Design review: a nanobody against the DNA polymerase subunit beta of Mucilaginibacter

The target is the DNA polymerase subunit beta from Mucilaginibacter, possibly one domain of it. The binder is a nanobody of 115 residues. Structures and outcomes alike were computed, not measured: every effect on binding was read from how a structure prediction model judged the interface. Both chains are numbered sequentially from their first residue.

Target sequence: MLQDSPIFQSQEFINLCEVHKIKELYAFGSLAKGTATDDSDVDLIVELYETDPVFKGKLLLSLYSKLESYFKKKVDLLTFDSIKNPILEEYIGTSKQIVYARELQES
Starting nanobody: QVQLQESGGGLVQAGGSLRLSCAVSGISSPPSYGYWYRQAPGKQRELVAIIDSGGRTDYADSAKGRFTISRDNTKNTVYLQMDNLKPEDTAVYYCNAMALGRFYWGQGTQVTVSS

Co-folded model of the target and the binder:
């Protein structure tokens, strides 16, 4: 399971998710399929507890910056409501793996 | 290739106005979010204003009532109208936009407010 790899179990990563009030974070694309290389982007899709669109936008910018710093790679950071392309939607659905869930941390 | 180009900065007397523009090119859809930040010498960068895809806005306390962020989705452009400018507004102003899962920064435009 991708969630069990050290990069997603580190205290730094978990704290980053908690500070931004992440409900769920998924990897998709090459990272989730096990085909990523050192040159691959990190493709992520996030659900936040925050529902106010403006405050959500502030959290997304902060989160994006910290994720790029953490992975030392370019990050694509999507939200489910931003996906409008059916081809992309199918690709995410067939490849996505959960890498953080707030409720799993508390159990 | 996504690019952001700021314009509209310059020198203005206190009490004056400036309108900054941020043209976003290389995308087919309008940005999900538009942001204006500023950074004065020796200070940390601060958020001035944010606008979402639906046109909802918020401002830093220092900008409320004087600055207005807006967008024109037909031109993929984000604006900052700055009125009643004060010397403490002197800074480099940066636009930022979220598009296609990524955030893009402009190179900045200098705003200088003389007393």

In the starting model, the nanobody sat on a largely greasy helical surface of the target, with charged residues around it. From CDR1, binder Tyr33 and Tyr35 hydrogen-bonded to the backbone of target Pro53 and Gly57 and packed near target Leu60 and Leu61. From CDR2, binder Ile50 lay against target Val54, Gly57 and Lys58, while binder Asp58 formed a salt bridge with target Lys58. In CDR3, binder Met98 and Phe103 covered target Leu60, Leu61 and Tyr64, the backbone of binder Gly101 hydrogen-bonded with that of target Leu77, and binder Arg102 paired with target Asp41 and Asp76.

1. The first variant combined Arg56Asn in CDR2 with Met98Tyr in CDR3. It is predicted to bind more tightly than the starting design, so both swaps were carried forward. Binder Arg56 had packed on target Pro53, and Asn56 made only slight contact with target Val54. Tyr98 kept Met98's packing on target Leu60 and added side-chain hydrogen bonds to the backbone of target Leu77 and Thr79. That added polar reach probably helped, although Arg56Asn was not tested separately.

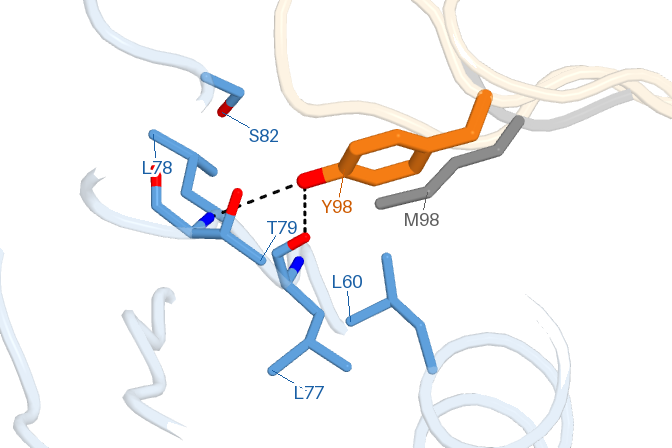
Met98Tyr in the binder, with target residues Leu60, Leu77, Leu78, Thr79 and Ser82. Only one of the repeated predictions is pictured each time, with dashes for its possible hydrogen bonds; only those that persist from model to model count as bonds in the text.

2. Next, Leu100Arg and Phe103Ser were made together in CDR3. This variant is much less likely to bind, by the model, and the parent sequence stayed as it was. Binder Leu100 had no steady contact with the target, whereas Phe103 packed on target Leu60, Leu61 and Tyr64. The model could not place the variant with confidence, so its new contacts are unknown. Giving up an aromatic side chain on a greasy patch may have contributed, but the two swaps cannot be separated.

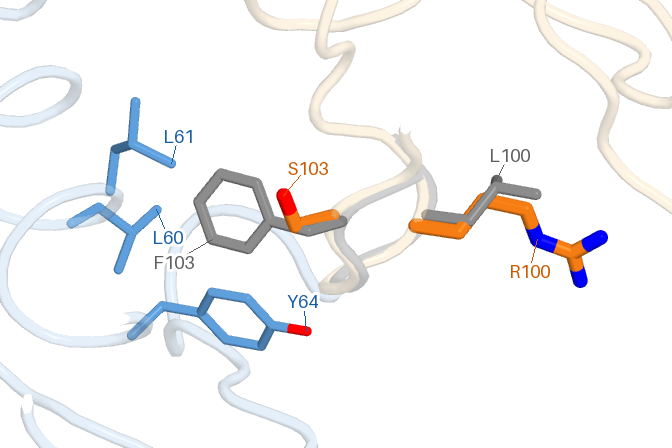
Leu100Arg and Phe103Ser laid onto the earlier design's pose, with target residues Leu60, Leu61 and Tyr64.

3. Three swaps followed: Gly34Ser in CDR1, with Ala99Tyr and Phe103Ser in CDR3. Predicted binding was greatly reduced, and none was kept. Neither Gly34 nor Ala99 had touched the target steadily, so Phe103 was the only one of the three with established packing to lose. No reliable placement came out for the variant, and the contacts do not show which swap did the damage.

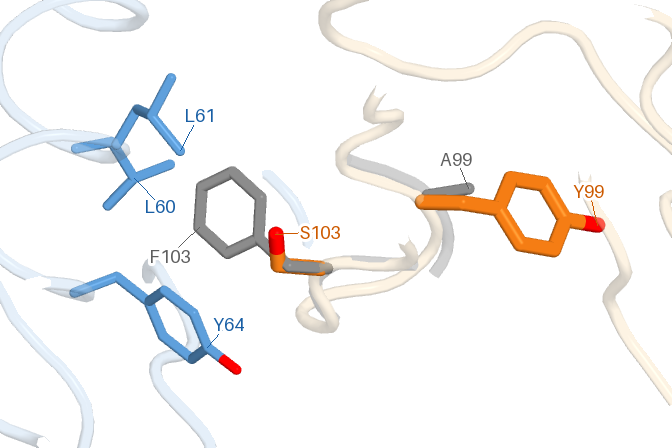
Ala99Tyr and Phe103Ser laid onto the earlier design's pose, with target residues Leu60, Leu61 and Tyr64.

4. Gly54Asn and Thr57His were introduced side by side in CDR2. The pair is predicted to be neutral, and the parent sequence was retained. Asn54, like Gly54, found no steady partner, and His57 touched target Val54 as lightly as Thr57 had. Elsewhere, binder Leu47 lost its packing on target Lys58, and binder Asp52 lost its packing on target Pro53 and Val54. Why those losses carried no predicted cost is not clear from the contacts.

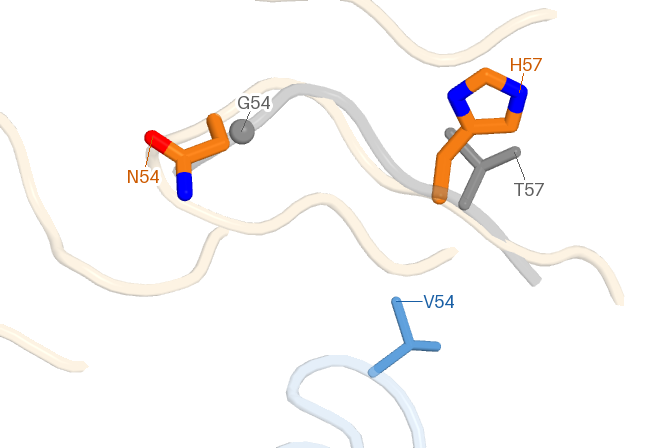
Gly54Asn and Thr57His in the binder, with target residue Val54.

5. Gly34Ser and Phe103Ser were then paired without the swap at position 99. The model expected far weaker binding, so the parent sequence did not change. Ala99Tyr was therefore not needed for a large predicted loss. Ser103 is smaller and more polar than the Phe that had covered target Leu60, Leu61 and Tyr64, but Gly34Ser came with it and the pose was again uncertain, so the blame cannot be assigned.

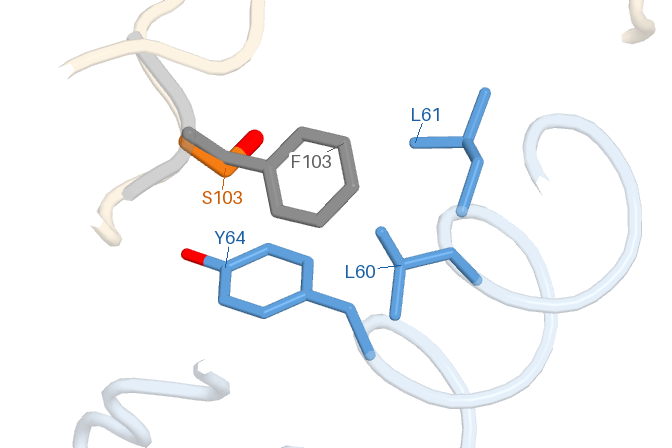
Phe103Ser laid onto the earlier design's pose, with target residues Leu60, Leu61 and Tyr64.

6. This variant joined Ser32Glu in CDR1 to Tyr98Met, which restored the original residue in CDR3. It is predicted to weaken binding, and neither swap was adopted. Glu32 made slight contact with target Ser82, where Ser32 had made none that was steady. Met98 still packed on target Leu60 but lost Tyr98's hydrogen bonds to the backbone of target Leu77 and Thr79. Met has no hydroxyl group to replace them, which likely explains at least part of the decline.

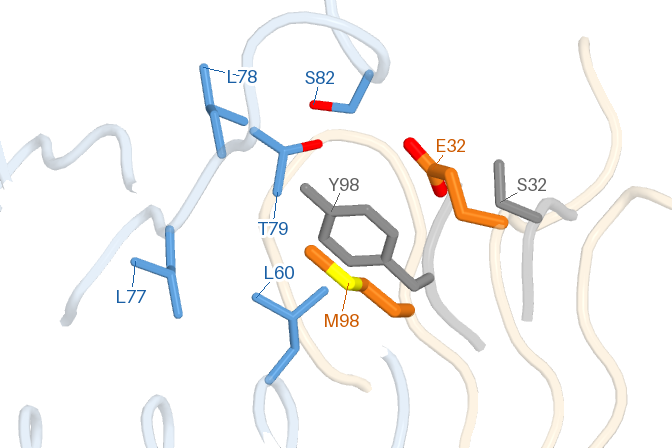
Ser32Glu and Tyr98Met in the binder, with target residues Leu60, Leu77, Leu78, Thr79 and Ser82.

7. Tyr35Phe in CDR1, Asp52Lys in CDR2 and Gly101Ala in CDR3 were tried as a trio. The combination is predicted to be strongly deleterious, and the parent sequence stood. Binder Tyr35 had hydrogen-bonded to the backbone of target Gly57, Asp52 had packed on target Pro53 and Val54, and Gly101 had lightly touched target Leu77, Leu78 and Ser82. Phe cannot make Tyr35's side-chain hydrogen bond, a plausible part of the loss. The uncertain pose leaves the other shares open.

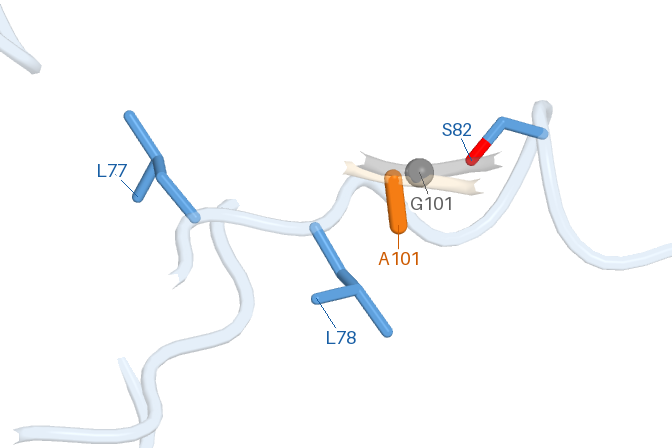
Gly101Ala laid onto the earlier design's pose, with target residues Leu77, Leu78 and Ser82.

8. Thr57Ser and Asp58Ala in CDR2 were combined with Arg102Leu in CDR3. By the model, this variant is far less likely to bind, and all three swaps were dropped. Binder Asp58 had formed a salt bridge with target Lys58, and binder Arg102 another with target Asp76, despite lying close to the like-charged target Lys74. Ala and Leu carry no charge, so neither pairing could survive; that is the likeliest reason, though no swap was isolated.

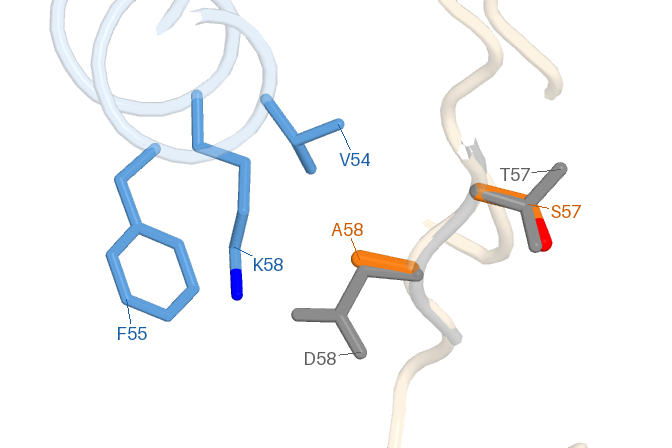
Thr57Ser and Asp58Ala laid onto the earlier design's pose, with target residues Val54, Phe55 and Lys58.

9. Thr57His in CDR2 was paired with Phe103Ser in CDR3. The pair is predicted to strengthen binding, and both swaps entered the parent sequence. His57 still only brushed target Val54. Ser103 kept contact with target Tyr64 but gave up Leu60 and Leu61. Around them, binder Tyr33 gained packing on target Leu60, Ile50 on Val54 and Asn96 on Leu61, while contacts to target Pro53 from Tyr33 and Asp52 were lost. The contacts do not explain why Phe103Ser was tolerated here after its earlier failures in other company.

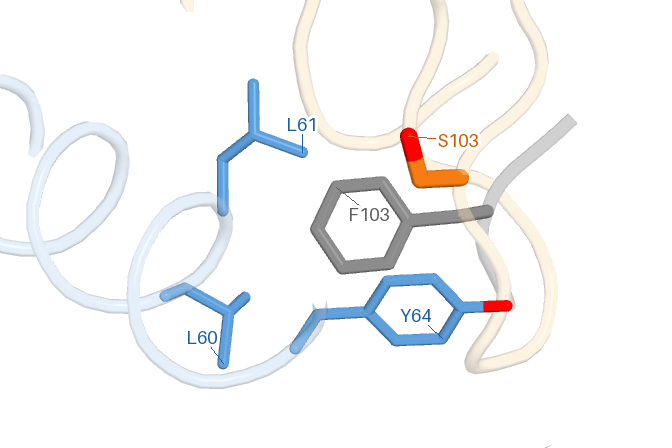
Phe103Ser in the binder, with target residues Leu60, Leu61 and Tyr64.

10. Two neighbouring CDR2 swaps came next, Ile50Leu and Asp52Ile. Predicted binding fell sharply, and the parent sequence was left alone. Binder Ile50 had packed on target Val54, Gly57 and Lys58, and Asp52 had lightly touched target Pro53. Leu is as greasy as Ile but differently shaped, while Asp52Ile removes a negative charge. With no trustworthy pose, the contacts do not say which change mattered.

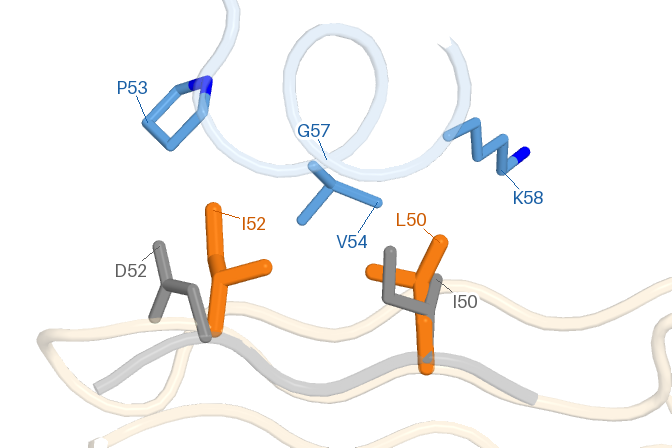
Ile50Leu and Asp52Ile laid onto the earlier design's pose, with target residues Pro53, Val54, Gly57 and Lys58.

11. Tyr35Glu in CDR1 was combined with Asn96Phe in CDR3. The variant is predicted to bind much more weakly, and neither swap was kept. Both original side chains had packed on target Leu61, and Tyr35 had also hydrogen-bonded to the backbone of target Gly57. A charged Glu is probably a poor replacement for an aromatic residue beside Leu61, but Asn96Phe may have contributed, and the model gave no dependable pose.

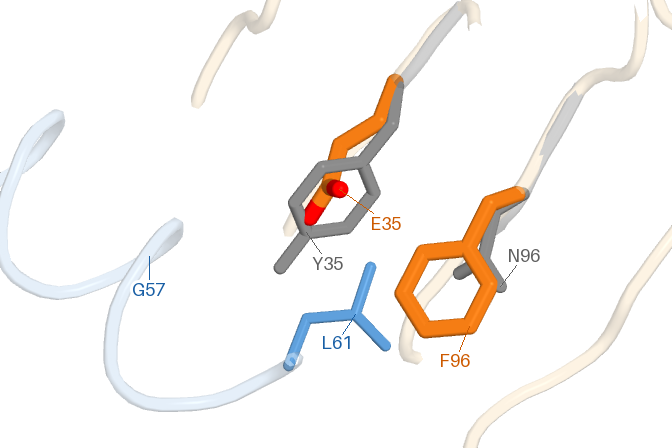
Tyr35Glu and Asn96Phe laid onto the earlier design's pose, with target residues Gly57 and Leu61.

12. Pro30Ser, Ser32Glu and Gly34Ser changed three CDR1 positions at once. Together they are predicted to be beneficial, and all three were carried forward. None of the original residues had touched the target steadily. Glu32 now packed on target Ser82, while Ser30 and Ser34 remained without steady contacts; binder Arg102 lost its packing on target Tyr64. The new polar contact at Ser82 may have helped, but the trio was not taken apart.

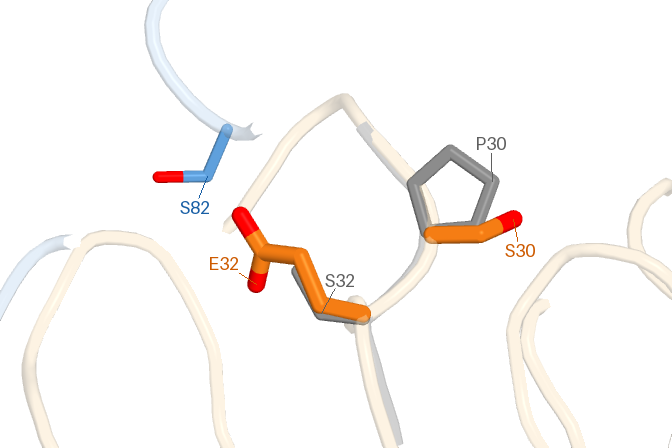
Pro30Ser and Ser32Glu in the binder, with target residue Ser82.

13. In CDR3, Asn96Gln was made with Ser103Met. Predicted binding was reduced, and the parent sequence held. Gln96 still packed on target Leu61, and Met103 covered both Leu61 and Tyr64, where Ser103 had met only Tyr64. Yet binder Glu32 lost target Ser82, Tyr37 lost Leu61 and Tyr98 lost Tyr64. Extra greasy contact at position 103 evidently did not offset the other changes in the model.

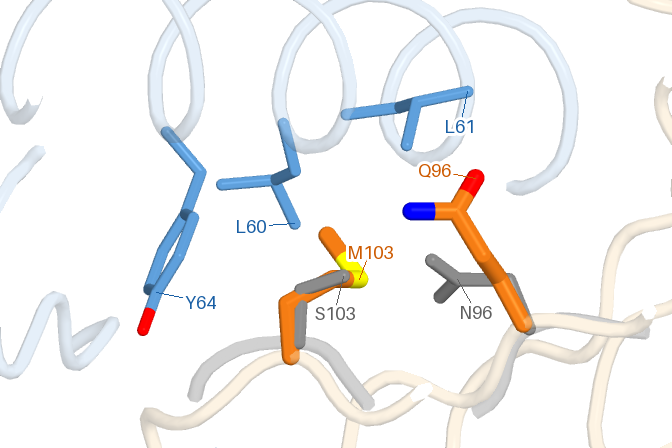
Asn96Gln and Ser103Met in the binder, with target residues Leu60, Leu61 and Tyr64.

14. Asn56Asp and His57Val altered adjacent CDR2 residues. They are predicted to be severely deleterious as a pair, and were not retained. Asn56 had only grazed target Pro53 and Val54, and His57 only Val54. The swaps brought a negative charge and a greasy side chain respectively, but such slight contacts do not account for so large a fall, and the variant's pose was unclear.

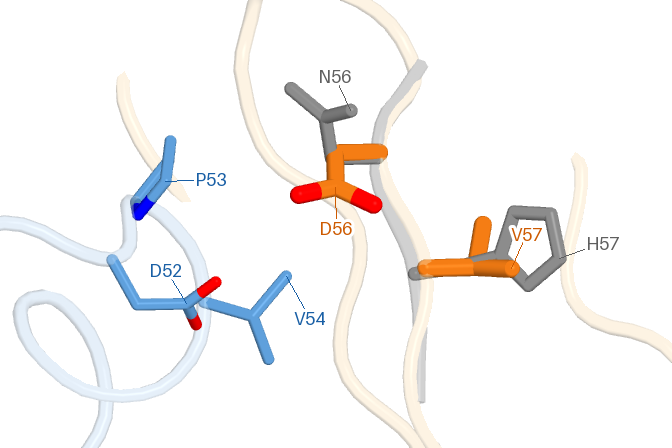
Asn56Asp and His57Val laid onto the earlier design's pose, with target residues Asp52, Pro53 and Val54.

15. His57Asp in CDR2 accompanied Gly101Ile in CDR3. The model predicted a large loss of binding, and the parent sequence remained in place. His57 had little contact to lose, but the backbone of binder Gly101 had hydrogen-bonded with that of target Leu77. Ile puts a bulky side chain where Gly has none, which may have disturbed this close approach. No settled pose was available to confirm it.

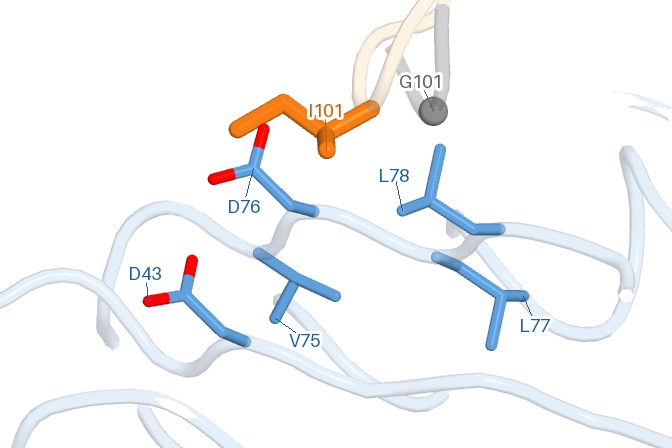
Gly101Ile laid onto the earlier design's pose, with target residues Asp43, Val75, Asp76, Leu77 and Leu78.

16. Gly101Val and Ser103Gln were tested together in CDR3. This variant too is predicted to bind far more weakly, and nothing was carried forward. Gly101 had supplied the backbone hydrogen bond with target Leu77, and Ser103 had packed on target Tyr64. Added bulk at position 101 is again a reasonable suspect, although Gln103 is also larger than Ser and the resulting contacts could not be resolved.

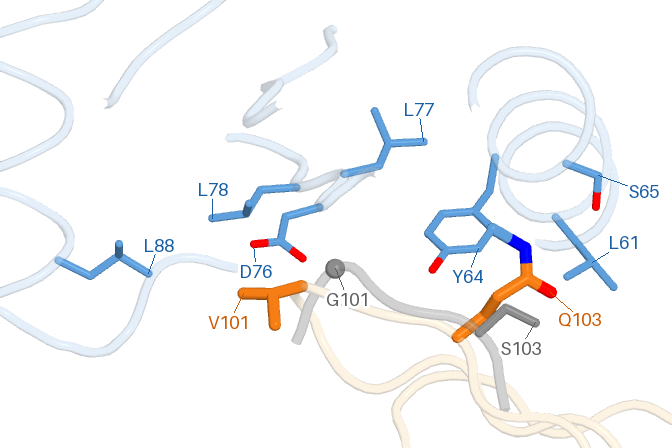
Gly101Val and Ser103Gln in the binder, with target residues including Leu61, Tyr64, Asp76, Leu77 and Leu78.

17. Three tyrosines were replaced at once: Tyr33Arg and Tyr35Ser in CDR1, and Tyr98Arg in CDR3. Binding is predicted to be drastically weakened, and the parent sequence was unchanged. These tyrosines had packed on target Gly57, Leu60, Leu61 and Tyr64 and hydrogen-bonded to the backbone of target Pro53, Gly57 and Leu77. Losing three aromatic rings from a greasy surface is the likely cause, though their separate shares are unknown.

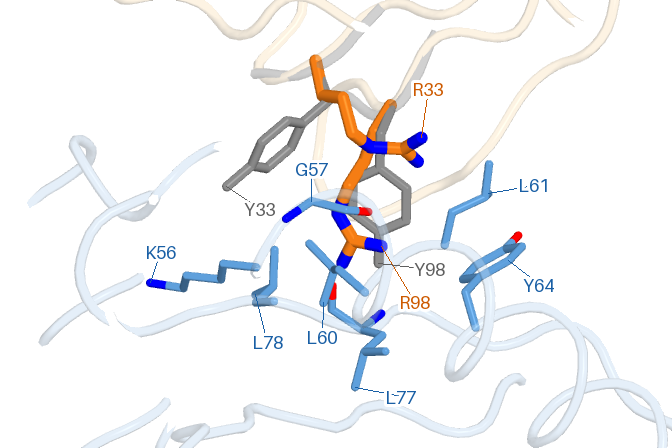
Tyr33Arg and Tyr98Arg laid onto the earlier design's pose, with target residues including Gly57, Leu60, Leu61, Tyr64 and Leu77.

18. Tyr33Arg was tried again, now with His57Ile in CDR2. The variant is much less likely to bind, by the model, and the parent sequence was kept. Binder Tyr33 had hydrogen-bonded to the backbone of target Pro53 and packed on target Gly57 and Leu60, while His57 had barely met Val54. The loss of Tyr33's aromatic ring is the more plausible cause, but His57Ile cannot be excluded and the pose was not reliable.

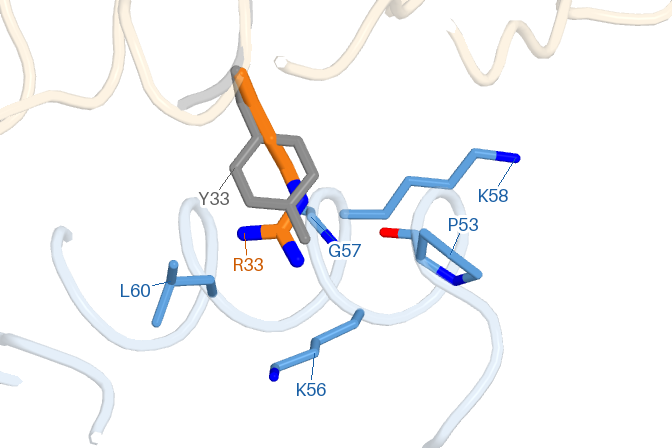
Tyr33Arg laid onto the earlier design's pose, with target residues Pro53, Lys56, Gly57, Lys58 and Leu60.

The overall best was the variant from paragraph 12, predicted to bind far more tightly than the starting design. It carries Pro30Ser, Ser32Glu, Gly34Ser, Arg56Asn, Thr57His, Met98Tyr and Phe103Ser.

Final nanobody: QVQLQESGGGLVQAGGSLRLSCAVSGISSSPEYSYWYRQAPGKQRELVAIIDSGGNHDYADSAKGRFTISRDNTKNTVYLQMDNLKPEDTAVYYCNAYALGRSYWGQGTQVTVSS

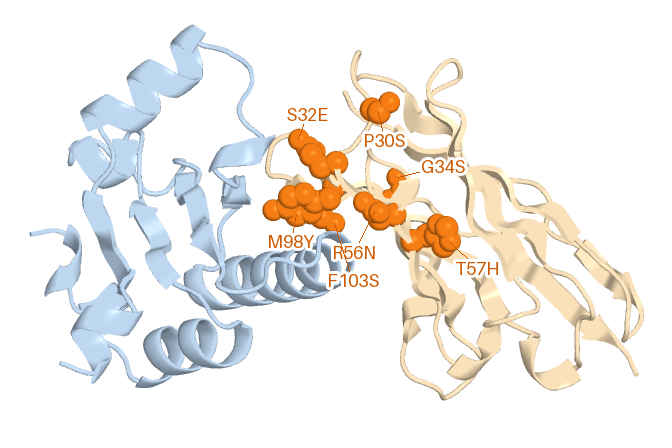
The whole final complex, with the target pale blue, the binder pale orange and the side chains that differ from the start shown as orange spheres.

For this target, the predictions favor a binder that sets aromatic side chains on the helical surface around target Gly57, Leu60, Leu61 and Tyr64 while hydrogen-bonding to nearby backbone. Tyr is favored at binder positions 33, 35 and 98. The case is clearest at 98, where Tyr came with a gain and the return to Met with a loss, each time beside another swap. Arg at 33 or 98, and Phe, Glu or Ser at 35, appeared only in variants with large predicted losses.

Gly101 is best left without a side chain: Ala, Val and Ile all featured in much weaker predictions, always with other swaps. Asp58 and Arg102 suit target Lys58 and the acidic Asp41 and Asp76, so keeping both charges is prudent, though they were tested only together. Ile50 and Asp52 also merit keeping, on the evidence of one paired test.

Small or polar residues can serve at the edges. Glu32 is favored near target Ser82 as part of its CDR1 trio. Asn56 and His57 belong to the best design, while the replacements tried after them fared badly in combination. Asn96 is the safer choice over Gln or Phe. Position 103 depends on context: Ser failed in three combinations and then succeeded with His57, after which Met and Gln both accompanied losses. More greasy contact there is not automatically better, and swaps at this position are best judged in the full sequence that will carry them.